Client: What surface does this nanobody cover on its target, a pilin from Gammaproteobacteria?

Target sequence: MAKSQVSRAVSESGSLKTVIEDCLNNGKTTVGEAAGECAIGATGSNILDGAAQSGETLAAGTGVPQVTLANTGAATIVATFGNSASTALKSTPTTVTWTRTTDGTWTCESTAAEKYNSSACPAA

Starting nanobody: QVQLQESGGGLVQAGGSLRLSCAVSGITADNYYAYWYRQAPGKQRELVAIILPLDNTVYADSAKGRFTISRDNTKNTVYLQMDNLKPEDTAVYYCNARRRGTEYWGQGTQVTVSS

A model of the two together, with the target as the first chain:
Amino acid sequence: MAKSQVSRAVSESGSLKTVIEDCLNNGKTTVGEAAGECAIGATGSNILDGAAQSGETLAAGTGVPQVTLANTGAATIVATFGNSASTALKSTPTTVTWTRTTDGTWTCESTAAEKYNSSACPAA
Amino acid sequence: QVQLQESGGGLVQAGGSLRLSCAVSGITADNYYAYWYRQAPGKQRELVAIILPLDNTVYADSAKGRFTISRDNTKNTVYLQMDNLKPEDTAVYYCNARRRGTEYWGQGTQVTVSS
């Protein structure tokens, strides 16, 4: 269960890369719902914690990854396990993090135990 | 070579505060995940806090609301501000850095909270 949930979190959080690229291409470096801000539009996940960042209405018992943008072009997407996630992922704080460099390269790293991680998102 | 050196531990009364420092050398600032762990006598080492890229922070339940992890990139130093300390916080606190699957540990600093 934990291994498949880590894979889900990688996919769910990774799906946000496209909206971030679009935002950065349009010079939007602040997450939010106002004009000129990056609206993330993330869908709630029953294995994540995290409040909506750009006005999304989330179903009860769901959370979204947390996106941070910098005016340098750097960005992060942090998925934190919560809600219906396995106790193996909640007994200590566990995250999947996508990081964008200023050059536009994305990498994924996980703080989960190595046995739960895939090669696409290795241990931090 | 990569080195981590903790400081700032000591004896403090319950309700008091301490600030731990972890001086990091051998890795460029902002190029690693930084962690604080602690280990009380007879217990397993437990995660206290993580600071992630772009200064995102994650806390264990025992630390939320009382401890703050931060980083000064100009000094390449990671901090743990501990407020409202309790006897249960007595432990050796370890700084840990991780980059690309490799982790580095400091030697630890003792924190003792008296009642």

Consultant: It covers a threonine-rich face of strands, including target T68, T76, V78, E109 and T111, plus loop residues around P93 and the terminal A124. Numbering runs sequentially along each chain, without an antibody scheme. All structures and binding outcomes here are computed, not measured.

Client: Would the R98->F mutant, in the binder's CDR3, bind less well than the starting design?

Consultant: Yes, far less well, by prediction. The arginine rests against target A124, and the mutant has no reliable placement. A rigid ring may be a poor substitute for a flexible, charged chain there.

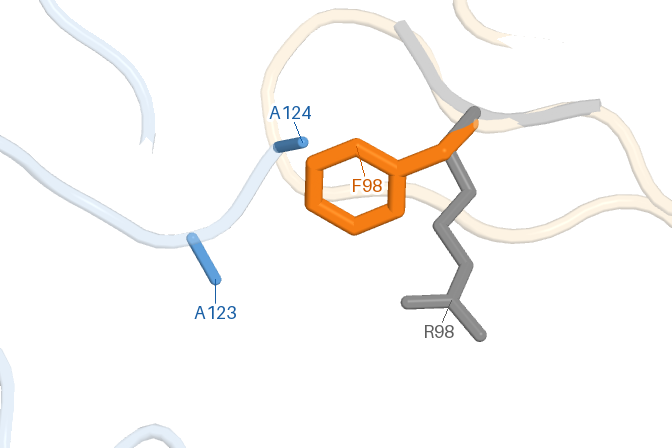
R98->F overlaid on the earlier pose near target A123 and A124, with the old side chain gray, the new one orange and target residues blue. The close-ups each come from a single predicted structure, whose polar contacts are dashed; the text counts only contacts that most of the models share.

Client: What's the effect of Y33->K in CDR1 with R100->Y in CDR3?

Consultant: Negative, and strongly so in the prediction. Binder Y33 hydrogen-bonds to target E109 and lies against it, T111 and A124, while binder R100 only grazes E109 and A124. No dependable complex emerges. Losing the tyrosine is a plausible cause, but either swap could be responsible.

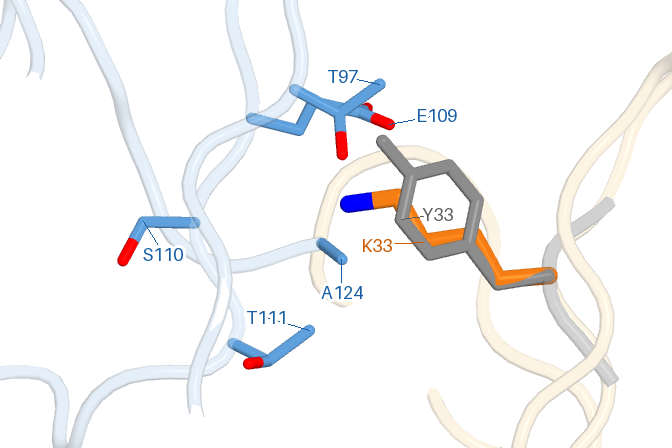
Y33->K overlaid on the earlier pose near target E109, T111 and A124.

Client: Would Y33->I alone help or hurt?

Consultant: Hurt, the model says. Isoleucine only brushes target E109 and A124, losing the hydrogen bond and the contact with T111. The site seems to need tyrosine's reach and hydroxyl.

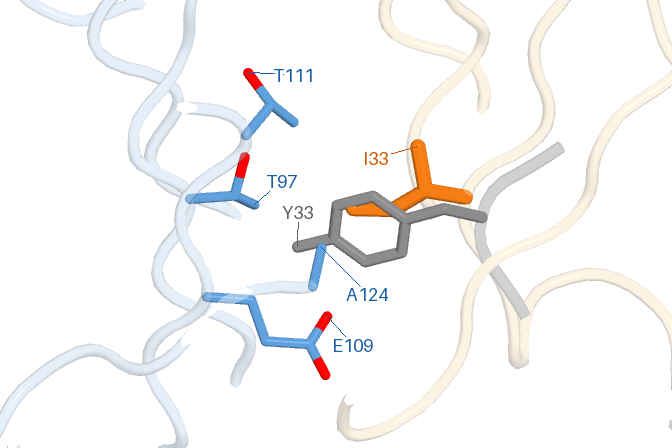
Y33->I beside target E109, T111 and A124.

Client: How would Y35->T in CDR1 change the interaction?

Consultant: It is predicted to strengthen it. The tyrosine skims target T111 and A124, and threonine makes no lasting contact. Elsewhere, binder G101 gains a backbone-to-backbone hydrogen bond with target A124, while binder V58 loosens from target T95. Removing bulk may let CDR3 settle against the target's tail. This is now the best design so far.

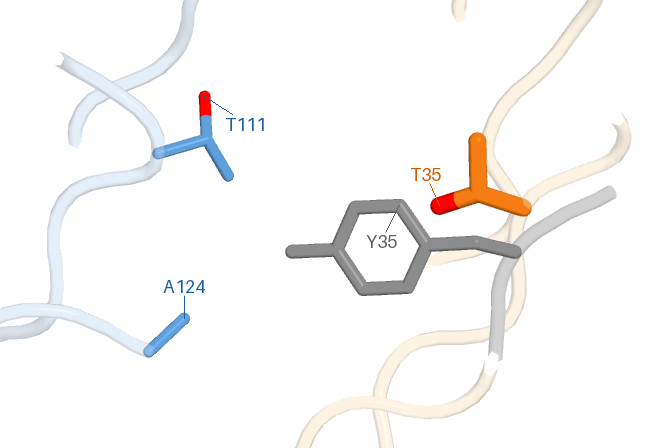
Y35->T near target T111 and A124.

Client: I'm tempted to drop N31->T, also in CDR1. Would I miss a better binder?

Consultant: No, predicted binding is about the same. Neither residue steadily contacts the target. Binder L54 gains contact with target A70 while binder Y33 eases away from target E109, and the swap isn't kept.

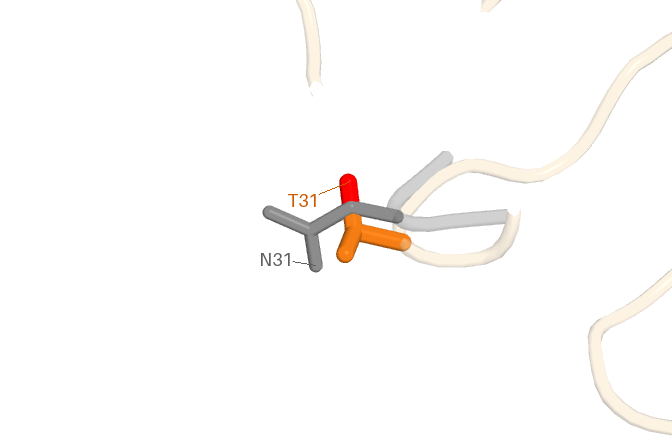
N31->T, with no target residue close enough to draw.

Client: Does the L52->D mutant, in CDR2, lose affinity?

Consultant: Yes, a great deal of predicted affinity. Leucine sits against target V78, whereas aspartate leaves the placement unresolved. Burying a charge against valine would probably cost both hydration and hydrophobic contact.

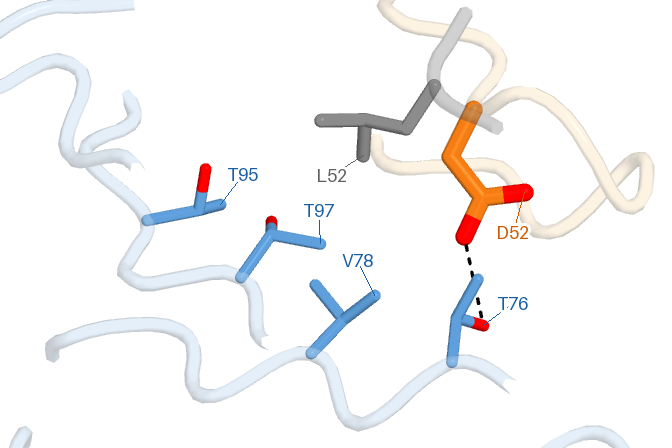
L52->D near target T76, V78, T95 and T97.

Client: Would Y59->N in CDR2 bind less well than the best design so far?

Consultant: Yes, less well, as modelled. Both residues make only glancing contact with target P93, so the contacts don't explain it. Perhaps the ring supports the nanobody's own structure.

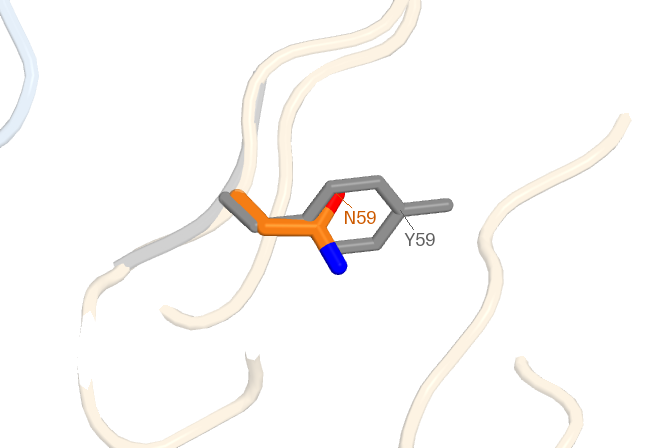
Y59->N, with no target residue near enough to show.

Client: What's the effect of Y33->L with L54->N in CDR2?

Consultant: Negative, with a large predicted drop and no trustworthy complex. Leucine cannot supply binder Y33's hydrogen bond to target E109. Binder L54 nestles among target T68, A74, A75 and T76, whose methyl groups may suit asparagine poorly. Their separate effects are unknown.

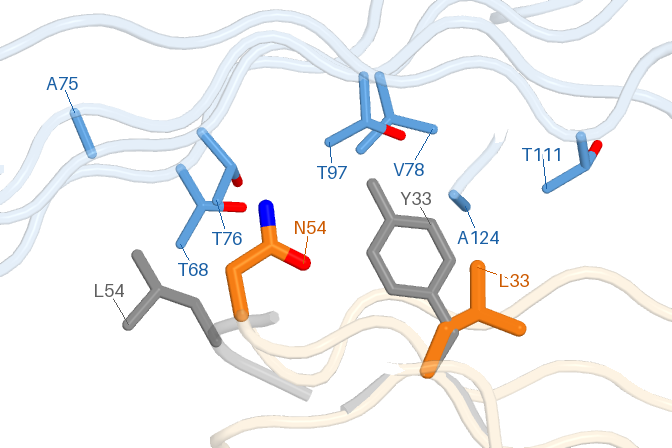
L54->N and Y33->L overlaid on the earlier pose near target T68, T76, T111 and A124.

Client: Would G101->Y in CDR3 help or hurt?

Consultant: Hurt, badly, according to the prediction. Glycine's backbone bonds to that of target A124, and with tyrosine no convincing arrangement appears. That close approach may depend on glycine's small size or backbone freedom.

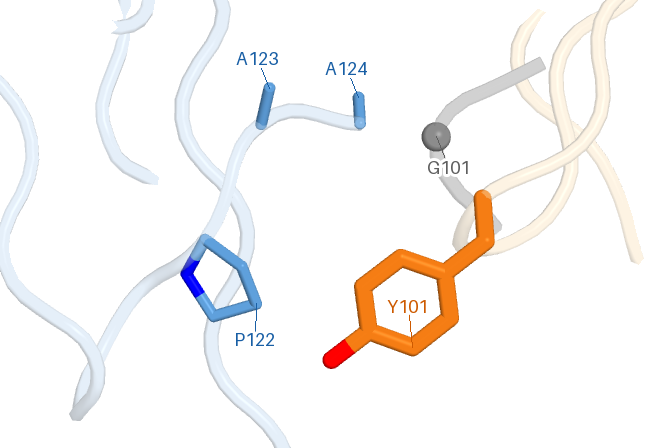
G101->Y beside target P122, A123 and A124.

Client: How would L54->Y with V58->S, both in CDR2, change the interaction?

Consultant: It is expected to weaken it sharply, leaving the binder without a clear position. Tyrosine may be too bulky for leucine's place by target A74 and T76. Serine also replaces a valine that lightly touches target T80, P93 and T95, so neither swap takes sole blame.

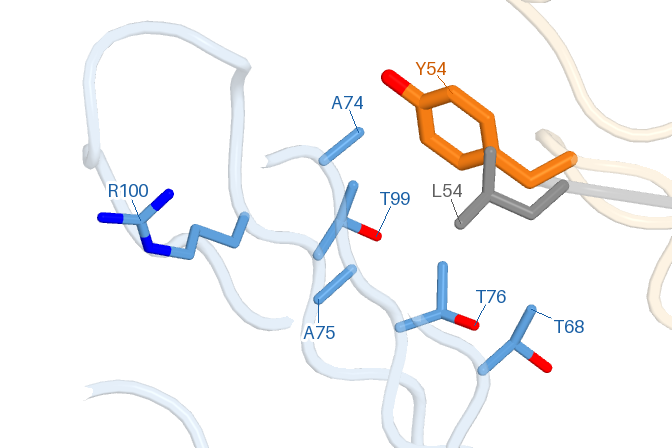
L54->Y overlaid on the earlier pose near target T68, A74, A75 and T76.

Client: If I drop N56->Q in CDR2 with G101->R, do I miss a better binder?

Consultant: No, predicted binding declines. Glutamine keeps asparagine's hydrogen bonds to target T68 and T76 and its contact with V78, and adds backbone bonds at Q66 and T76. Binder V58 also regains target T95. Arginine, however, loses glycine's backbone bond and merely skirts target P122, A123 and A124. That loss may outweigh the gains, though the swaps aren't separated.

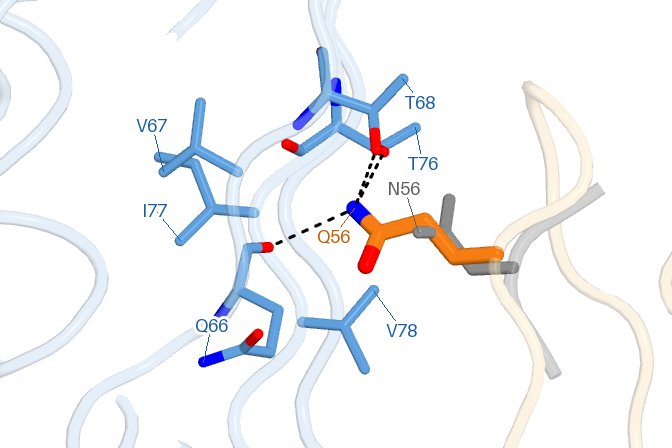
N56->Q among target Q66, T68, T76 and V78.

Client: Does Y33->T with V58->L lose affinity?

Consultant: Yes, the predicted loss is large, and the placement becomes uncertain. Threonine has a hydroxyl but is probably too short to replace tyrosine at target E109. Leucine's added bulk near target P93 and T95 could also contribute.

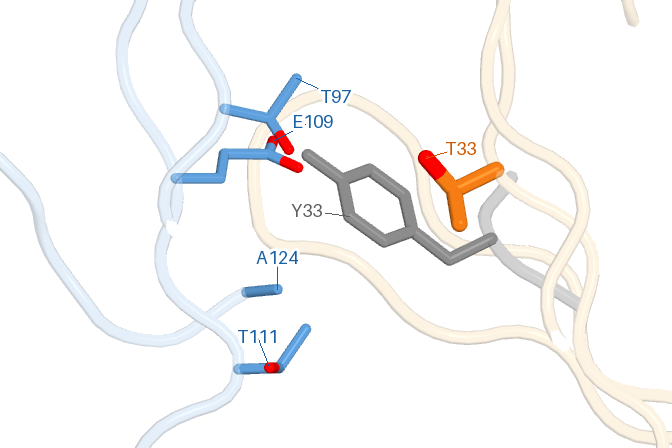
Y33->T near target E109, T111 and A124.

Client: Would E103->Q in CDR3 bind less well than the best design so far?

Consultant: No, it is predicted to bind better. Neither residue holds a contact with the target. Binder R98 now leans on target T111, while binder Y33 loses its snug fit against target E109 but keeps the hydrogen bond. Removing a negative charge may free the arginine or ease repulsion from the target. This becomes the best design so far.

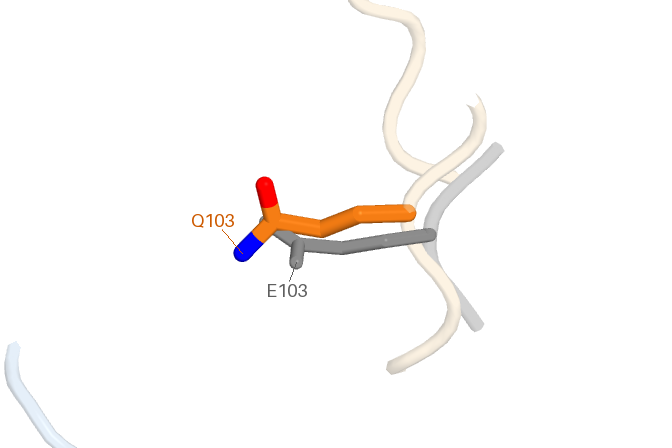
E103->Q, with no target residue within drawing distance.

Client: What's the effect of L54->F with R99->D in CDR3?

Consultant: Negative, heavily so by prediction, with no credible complex. Phenylalanine may crowd leucine's patch at target T68 and A74 to T76. Binder R99 only brushes target A124, but reversing its charge could disfavor this region, which includes target E109. Either could explain it.

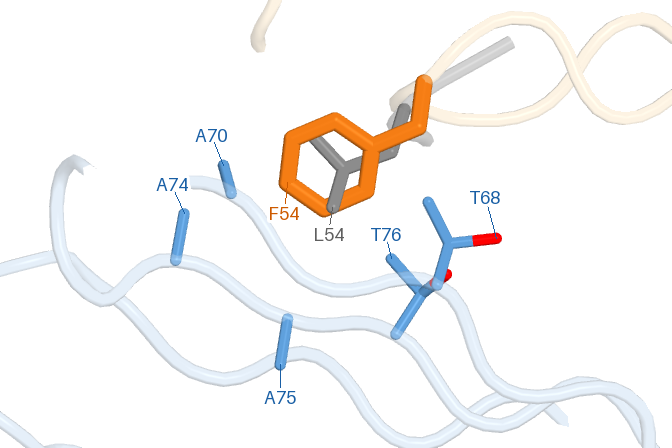
L54->F beside target T68, A70, A74, A75 and T76.

Client: Would R100->P help or hurt?

Consultant: Hurt, severely, in the model, which finds no settled arrangement. The arginine only skims target E109, A123 and A124. Proline removes its charge and constrains the backbone, possibly displacing neighboring binder G101.

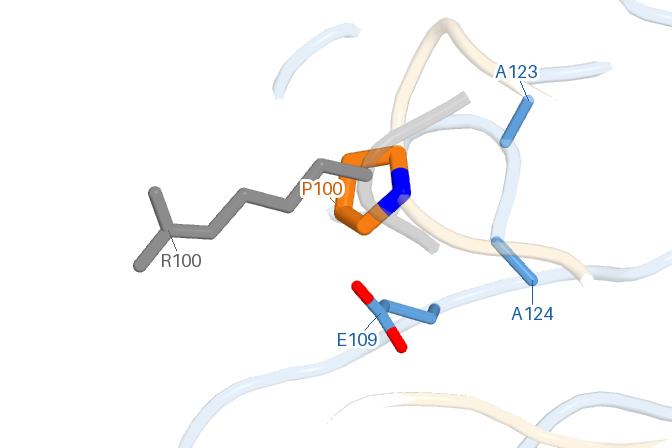
R100->P overlaid on the earlier pose near target E109, A123 and A124.

Client: How would L54->M with R98->K change the interaction?

Consultant: It likely wouldn't, going by the prediction. Methionine keeps leucine's contacts and extends to target L69 and A70. Lysine gives up arginine's contact with target T111 and just reaches A124, while binder Y33 closes on target E109 again. These similar side chains may be tolerated, or their effects may cancel. Neither is kept.

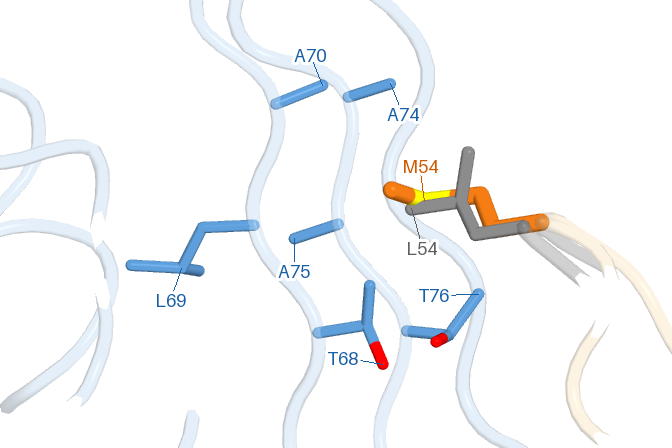
L54->M among target T68, L69, A70, A74, A75 and T76.

Client: I'm tempted to drop A34->G in CDR1 with Y59->F. Would I miss a better binder?

Consultant: Yes, keep it, since predicted binding improves. Binder position 34 stays clear of the target, and phenylalanine grazes target P93 just as tyrosine does. The contacts don't explain the gain, and neither swap can be credited alone. Both enter the best design so far.

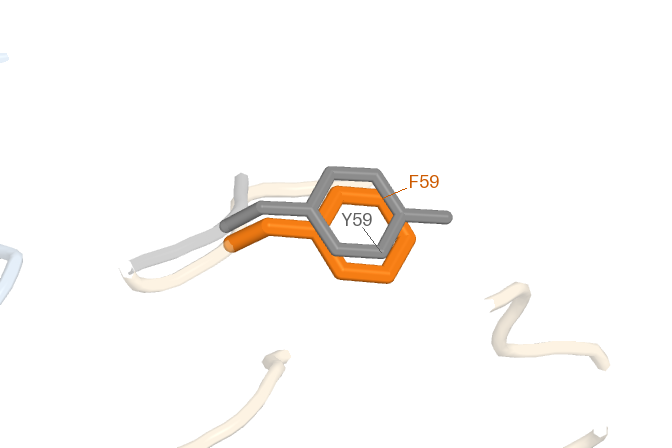
Y59->F, with no target residue close enough to appear.

Client: Does L54->K with T102->S in CDR3 lose affinity?

Consultant: Yes, predicted affinity falls steeply and no reliable placement remains. Lysine brings charge to leucine's place among target T68, A70, A74, A75 and T76. That seems a likelier cause than trimming binder T102, which scarcely meets target A124, but the pair leaves it unproven.

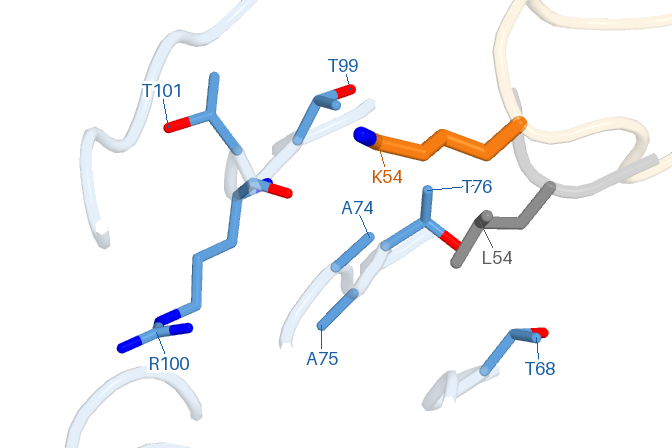
L54->K overlaid on the earlier pose near target T68, A74, A75 and T76.

Client: Which design comes out best overall?

Consultant: The one carrying A34->G, Y35->T, Y59->F and E103->Q. It is predicted to bind far better than the start, with a confidently modelled interface.

Final nanobody: QVQLQESGGGLVQAGGSLRLSCAVSGITADNYYGTWYRQAPGKQRELVAIILPLDNTVFADSAKGRFTISRDNTKNTVYLQMDNLKPEDTAVYYCNARRRGTQYWGQGTQVTVSS

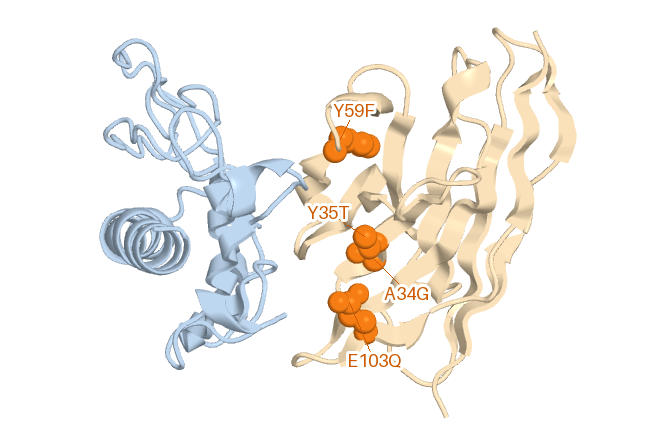
The final complex, with the target pale blue, the binder pale orange and side chains that differ from the start as orange spheres.

Client: So what does this target want from a binder?

Consultant: The predictions favor tyrosine at binder 33, bonding to target E109 and lying against T111 and A124, and glycine at 101, whose backbone bonds to target A123 and A124. They favor leucine at binder 52 against target V78, and leucine or possibly methionine at 54 on the alanine and threonine patch. Binder N56 supplies an amide for target T68 and T76. Binder L47 and V58 give hydrophobic cover to target P93 and T95, respectively, and binder R98 rests on target T111.

Around that core, the predictions favor threonine over tyrosine at binder 35, an aromatic ring at 59 and a neutral amide at 103, so gains can come from residues with little target contact. They argue against replacing binder Y33 or G101, and against aspartate at 52, phenylalanine at 98 or proline at 100. Aromatic, polar or charged residues at 54 also look unfavorable, though that evidence comes only from paired swaps.